Q: What is the target, and where is the site?

A: It is a metal-binding protein from Methylocystaceae, possibly just one domain of it. The site spans helices and neighbouring loops rich in charged side chains. Every structure and binding outcome here comes from computation, not measurement.

Q: The target sequence is: MSKSDVRIVVCVSCRDAGDPDRRPGEAFLAALRARLAERALDLTADQVECLAVCKRPATIALAGQGKWTYVIGDLTPAAVDDVIDSALRFAESENGIVAWKDRPVCFRKGVVSRTPPL

The starting nanobody is: QVQLQESGGGLVQAGGSLRLSCAVSGSIFDFILVGWYRQAPGKQREFVASITRKGRTYYRDSVKGRFTISRDNAKNTVYLQMNSLKPEDTAVYYCNALGRSESSSGSLEDYWGQGTQVTVSS

The predicted pose of the binder on its target:
Amino acid sequence: MSKSDVRIVVCVSCRDAGDPDRRPGEAFLAALRARLAERALDLTADQVECLAVCKRPATIALAGQGKWTYVIGDLTPAAVDDVIDSALRFAESENGIVAWKDRPVCFRKGVVSRTPPL
Amino acid sequence: QVQLQESGGGLVQAGGSLRLSCAVSGSIFDFILVGWYRQAPGKQREFVASITRKGRTYYRDSVKGRFTISRDNAKNTVYLQMNSLKPEDTAVYYCNALGRSESSSGSLEDYWGQGTQVTVSS
Repeated sequence: MSKSDVRIVVCVSCRDAGDPDRRPGEAFLAALRARLAERALDLTADQVECLAVCKRPATIALAGQGKWTYVIGDLTPAAVDDVIDSALRFAESENGIVAWKDRPVCFRKGVVSRTPPL
Repeated sequence: QVQLQESGGGLVQAGGSLRLSCAVSGSIFDFILVGWYRQAPGKQREFVASITRKGRTYYRDSVKGRFTISRDNAKNTVYLQMNSLKPEDTAVYYCNALGRSESSSGSLEDYWGQGTQVTVSS
């Protein structure tokens, strides 16, 4: 498995329905980057203005070369370690599919979609 | 109940070496990351090194090239080989595991050992 293959792409544009001055993805991305830096993890955390799932912020995509791409919504900063767990398991999987029993909760109930590799 | 037991600390001259061990109760595969943090007096606890289930390693920049983390899955033990030790490495070293115990599933948690003192004399 390549260390550079896995990206966590965070949507930073969607506004919170209850507070339009808040963008939950910004808080999530900041928490994710802090935790990755603390542990010196080599997972890539990118931002994007939209993943087209603005009713379920915060939303991410897990992507990697040759892997299914997963979109996961309804994330909060409290889920950062679950996302890291998910990303590490995704990285260990050749095609990105992780057995149900091995999935953290965010990688079960939070999945919005998955797309086959190109 | 998760228990982490460190050993191998002690007093060593600068330039010397020590190997720390952390024995993990149950299965080490229950944890996504197992590794080491350290805390010097008056400072915040800081990350040192960790290793994944599949053996991928991560290091704090200041220890890269001097410290090596490894695991022995049959013994449920993680080791930290510390070479070229400097006085700045003096700290209590804590084993850390990030994961979920089988009996307390739910959120990921950090589990901590009691710590082992490493003192590097100049």

Numbering each chain sequentially, how do they meet?

A: In the nanobody's CDR3, D110 forms salt bridges with target R35 and R39, while R100 pairs with target D82 and D85. CDR1 lies against target R39, L41 and D85, and CDR2 reaches target A40 to D42, D85 and E92. Framework residues Y37 and F47 meet target E38.

Q: Does the nanobody's Y59K/D110K variant bind more tightly than the start?

A: No, it is predicted to bind far less tightly, and the model cannot place it reliably. Y59 in CDR2 only grazes target A40, but D110 pairs with target R35 and R39. A lysine there would face like charges, the likelier culprit, though the two mutations are not separated.

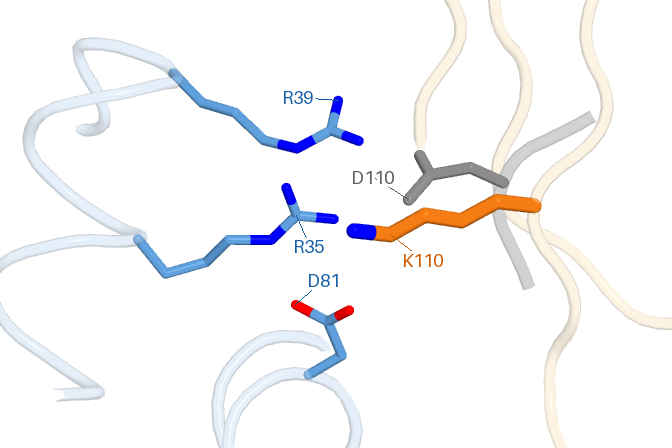
D110K laid onto the earlier pose near target R35, R39 and D81, with the old side chain gray, the new one orange and target residues blue. The close-ups each come from a single predicted structure, whose polar contacts are dashed; the discussion ignores those that don't recur across predictions.

Q: Which direction does binding move with Y58F/S105G?

A: Upward, in the prediction, making this the best design so far. In CDR2, Y58 touches target A40, L41 and D42 and hydrogen-bonds to D42; phenylalanine, lacking the hydroxyl, keeps only the hydrophobic contact with L41. Position 105 in CDR3 has no lasting contact either way. The contacts don't explain the gain.

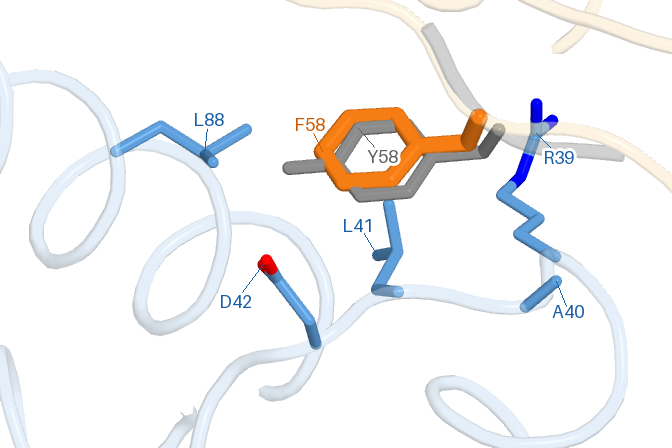
Y58F beside target A40, L41 and D42.

Q: How would R53S/L108F change the interaction?

A: It is predicted to weaken it greatly. R53 in CDR2 forms salt bridges with target D85 and E92 and leans on R89, all of which serine loses. In CDR3, F108 keeps leucine's contacts with target D81 and D82 and adds D85. The emptied position 53 may be responsible, but so may a bulky nonpolar ring among acids.

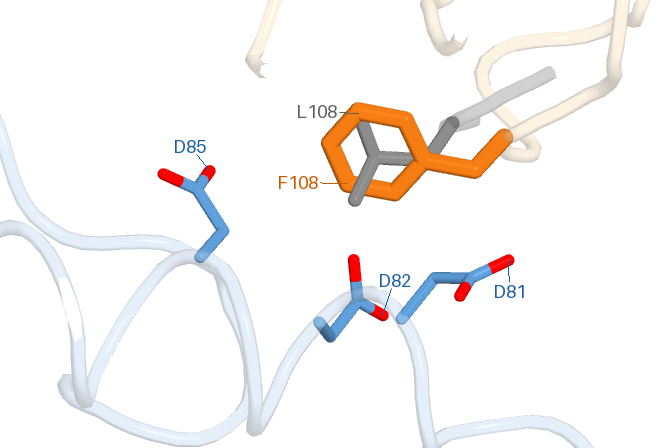
L108F beside target D81, D82 and D85.

Q: Does L108H bind more tightly than the best design so far?

A: Yes, more tightly as modelled, and it is carried forward. Histidine retains the contacts with target D81 and D82, reaches D85 and P104, and hydrogen-bonds to D82 and D85. A polar ring plausibly suits this acidic patch better than leucine. Meanwhile binder R100 gives up its salt bridges to those acids, and binder I32 and L33 settle against target L88.

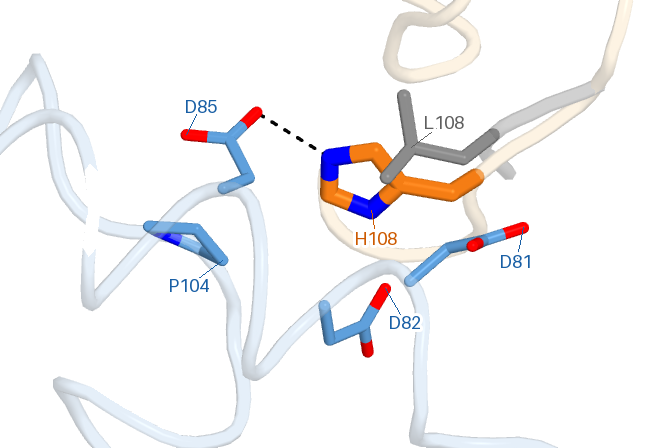
L108H among target D81, D82, D85 and P104.

Q: Which way does binding go with D30S/R100W?

A: Nowhere; the prediction stays about flat, so neither is kept. D30 in CDR1 only brushes target R89, and serine makes no regular contact. R100 hydrogen-bonds to the backbone of target R103 and touches P104, but sits near the like charges of R89 and R108. Tryptophan instead rests on D85, R89 and P104, perhaps an even trade.

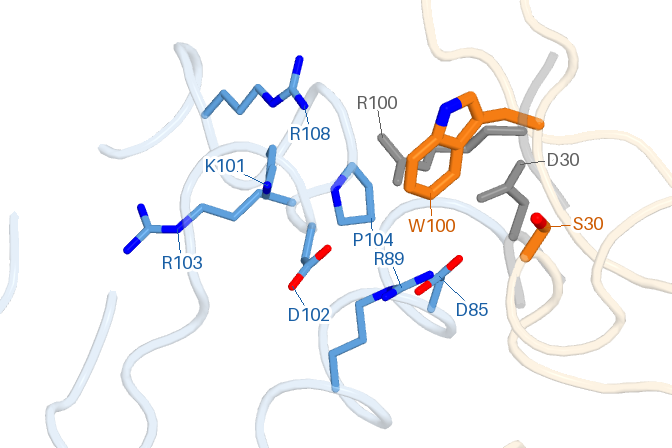
R100W and D30S, with target D85, R89, R103, P104 and R108.

Q: What would N96D do to the interaction?

A: It would weaken it sharply, according to the model. This CDR3 residue exchanges a hydrogen bond to target R39 for a salt bridge, which sounds favorable, so the contacts don't explain the loss. Possibly, with binder D110 already pairing with R39, another partly buried charge costs more than it returns.

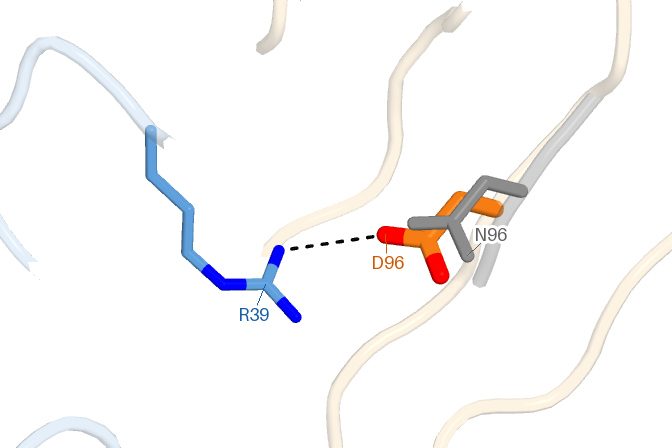
N96D beside target R39.

Q: Is I32H/K54E a tighter binder than the best design so far?

A: No, predicted binding is much weaker, with no trustworthy pose. I32 in CDR1 lies against target D85, L88 and R89, and K54 in CDR2 against E92. Histidine brings polarity next to a leucine and glutamate puts acid beside acid, so either could be disruptive.

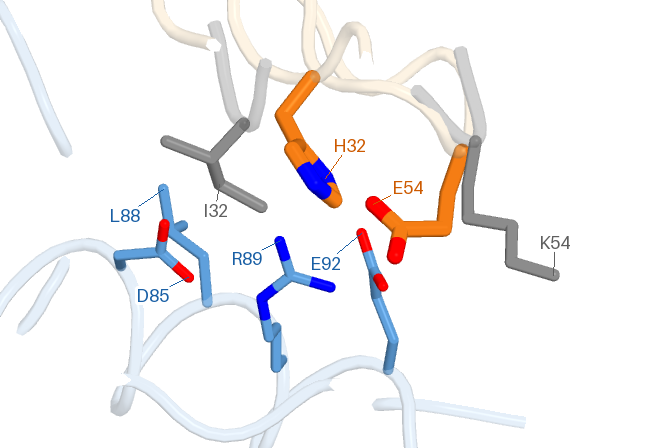
I32H and K54E laid onto the earlier pose near target D85, L88, R89 and E92.

Q: Where does T52Y take binding?

A: Steeply downward, in the prediction. T52 in CDR2 hardly reaches target E92, whereas tyrosine hydrogen-bonds to it and presses on L88. However, binder I32 and L33 both lose L88, suggesting that the large ring displaces better-fitting hydrophobic contacts.

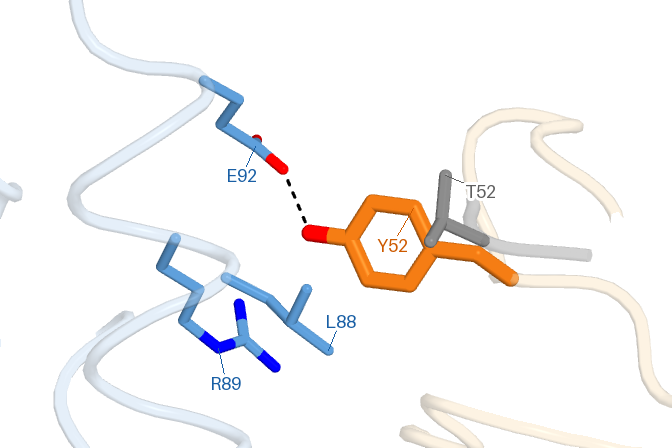
T52Y near target L88, R89 and E92.

Q: How would R53Y/S107R affect the interaction?

A: It is expected to strengthen it, and this becomes the best design so far. By now R53 has no salt bridges and just sits near the like charge of target R89; tyrosine removes that repulsion and lies against R89 and E92. In CDR3, S107 only skims target D82, while arginine forms a salt bridge with it and touches A79. Either or both could supply the gain.

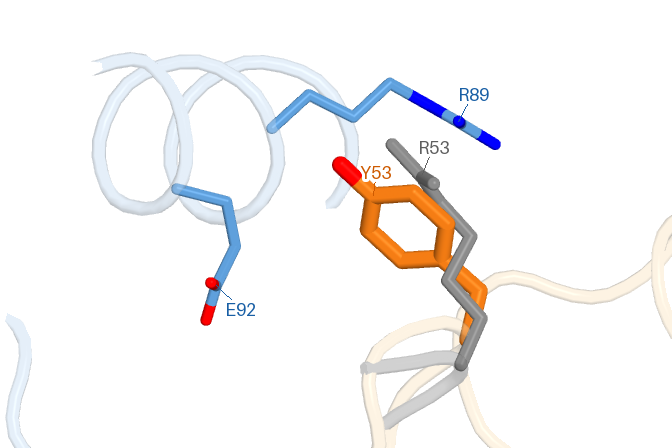
R53Y beside target R89 and E92.

Q: Does K54F/F58R bind more tightly than that design?

A: No, far less tightly as computed. F54 keeps lysine's contact with target E92 and adds R89. R58 abandons target L41 for a salt bridge with D42 and a hydrogen bond to the A40 backbone. The pose shifts, with binder L33 losing target L88 and binder Y37 losing E38. The new contacts apparently cannot make up for that.

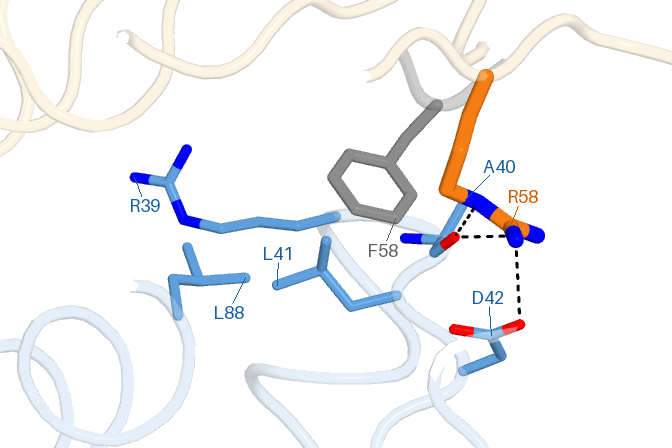
F58R near target A40, L41 and D42.

Q: Which direction does binding move with L33V/R107K?

A: Far downward, the model predicts. L33 in CDR1 fits against target R39 and L88, which the shorter valine scarcely reaches. K107 keeps the charge but holds neither target A79 nor D82. Binder Y37 and F47 also lose contacts with target E38, so the interface seems to loosen broadly.

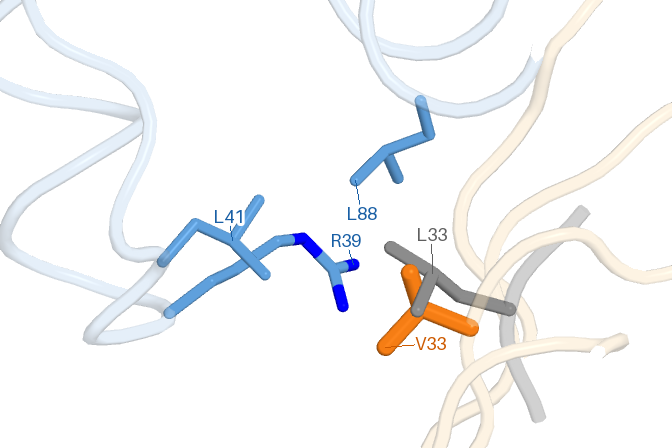
L33V near target R39, L41 and L88.

Q: How would the reversion H108L change the interaction?

A: It would weaken it greatly in the prediction. Leucine touches only target D81, giving up P104 and the hydrogen bonds to D82 and D85. Binder R100 regains its salt bridges to those acids, evidently without compensating, while contacts slip at binder I32 and Y37. This again points to histidine's polar ring as an anchor.

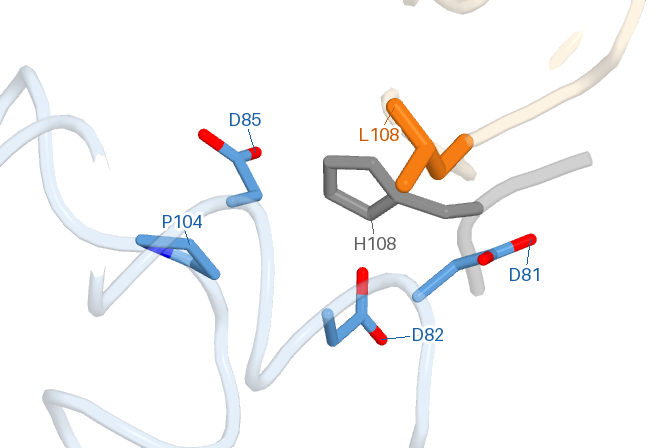
H108L among target D81, D82, D85 and P104.

Q: Does R107Y bind more tightly than the best design so far?

A: No, about as tightly by the prediction, so R107 stays. Tyrosine loses the salt bridge to target D82 but keeps A79 and adds A78. The charge thus seems dispensable if a large side chain covers this loop.

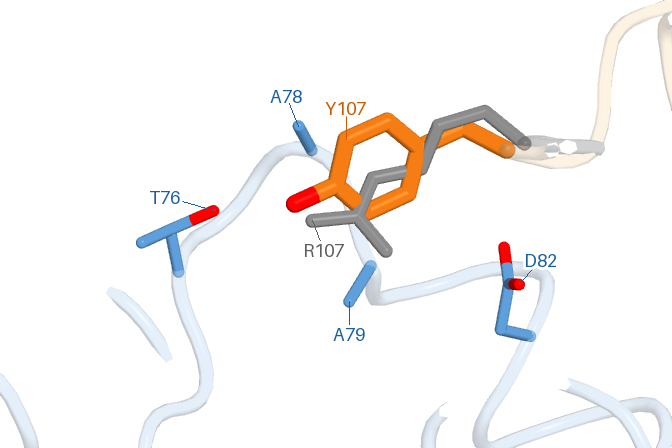
R107Y near target A78, A79 and D82.

Q: Which way does I32M move binding?

A: Downward, as modelled. Methionine still touches target D85 and L88 but loses R89. Binder Y53 also loses target E92, although binder Y37 gains a hydrogen bond to target R39. Branched isoleucine probably fills this spot better than a flexible chain.

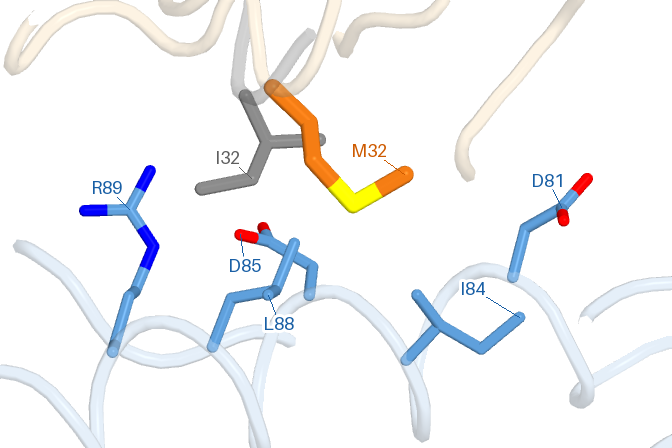
I32M beside target D85, L88 and R89.

Q: What would I32W/K54P do to the interaction?

A: It is predicted to weaken it severely, leaving no dependable pose. Tryptophan may be too large for isoleucine's place against target D85, L88 and R89. Proline removes the lysine beside target E92 and could distort CDR2. Their effects can't be told apart.

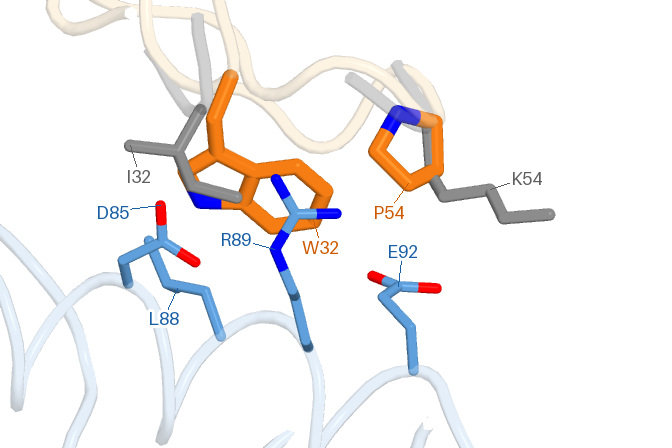
I32W and K54P laid onto the earlier pose near target D85, L88, R89 and E92.

Q: Does D110Q bind more tightly than the best design so far?

A: No, predicted binding falls drastically, and the placement becomes uncertain. Glutamine would relieve the repulsion from target D81 but cannot form salt bridges with R35 and R39. As a lone mutation, it suggests that the negative charge matters, consistent with the earlier design containing D110K.

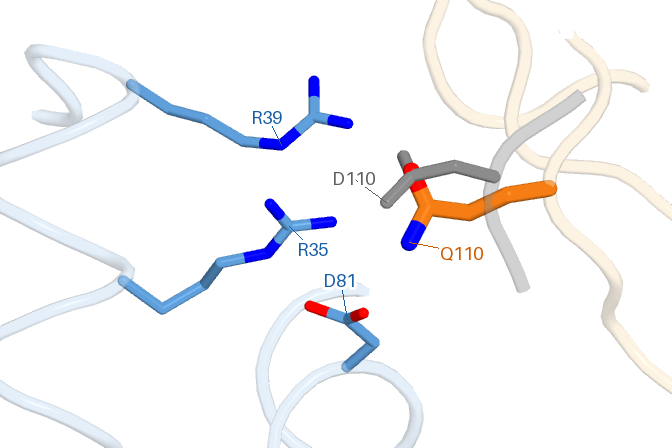
D110Q laid onto the earlier pose near target R35, R39 and D81.

Q: Where does binding go with Y53E/R56D?

A: Far downward in the prediction, with no convincing pose. Y53 rests on target R89 and E92, and R56 in CDR2 forms a salt bridge with target D42. The mutations would put acids near both E92 and D42, so repulsion is plausible at either position.

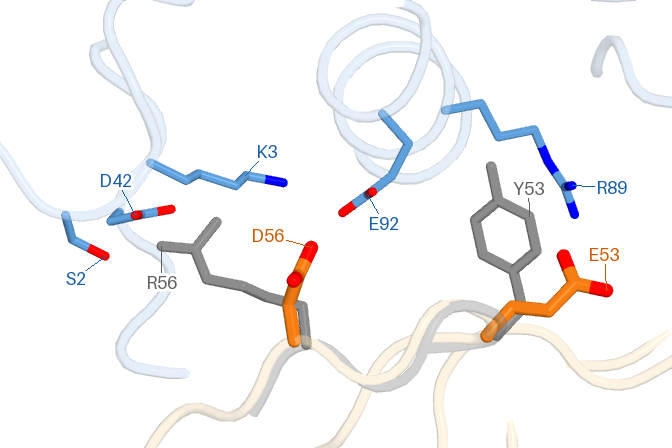
R56D and Y53E laid onto the earlier pose near target K3, D42, R89 and E92.

Q: Which design is best overall?

A: The one carrying R53Y/Y58F/S105G/S107R/L108H, with a confidently modelled interface and far stronger predicted binding than the start.

Its sequence is: QVQLQESGGGLVQAGGSLRLSCAVSGSIFDFILVGWYRQAPGKQREFVASITYKGRTFYRDSVKGRFTISRDNAKNTVYLQMNSLKPEDTAVYYCNALGRSESSGGRHEDYWGQGTQVTVSS

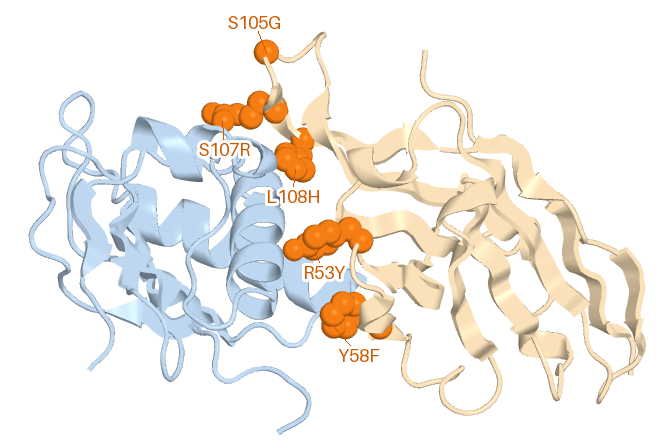
The final complex, with the target pale blue, the binder pale orange and side chains that differ from the start as orange spheres.

Q: What does this target want from a binder?

A: The predictions most clearly favor an acid at binder position 110 facing target R35 and R39, and histidine at 108 hydrogen-bonding to target D82 and D85. They also favor neutral asparagine at 96 beside target R39, isoleucine at 32 against target L88, and a small residue at 52 that leaves L88 accessible.

With less certainty, because these positions mostly change alongside others, they favor leucine at 33, tyrosine at 53 against target R89 and E92, lysine at 54 by target E92, arginine at 56 for target D42, and phenylalanine at 58 on target L41. Position 107 accepts arginine or tyrosine, and 30 and 100 appear tolerant.

They disfavor removing the charge at 110, adding one at 96, crowding target L88 and placing acids in CDR2 opposite the target's own. A new salt bridge or hydrogen bond is no sure gain, especially when it displaces existing contacts.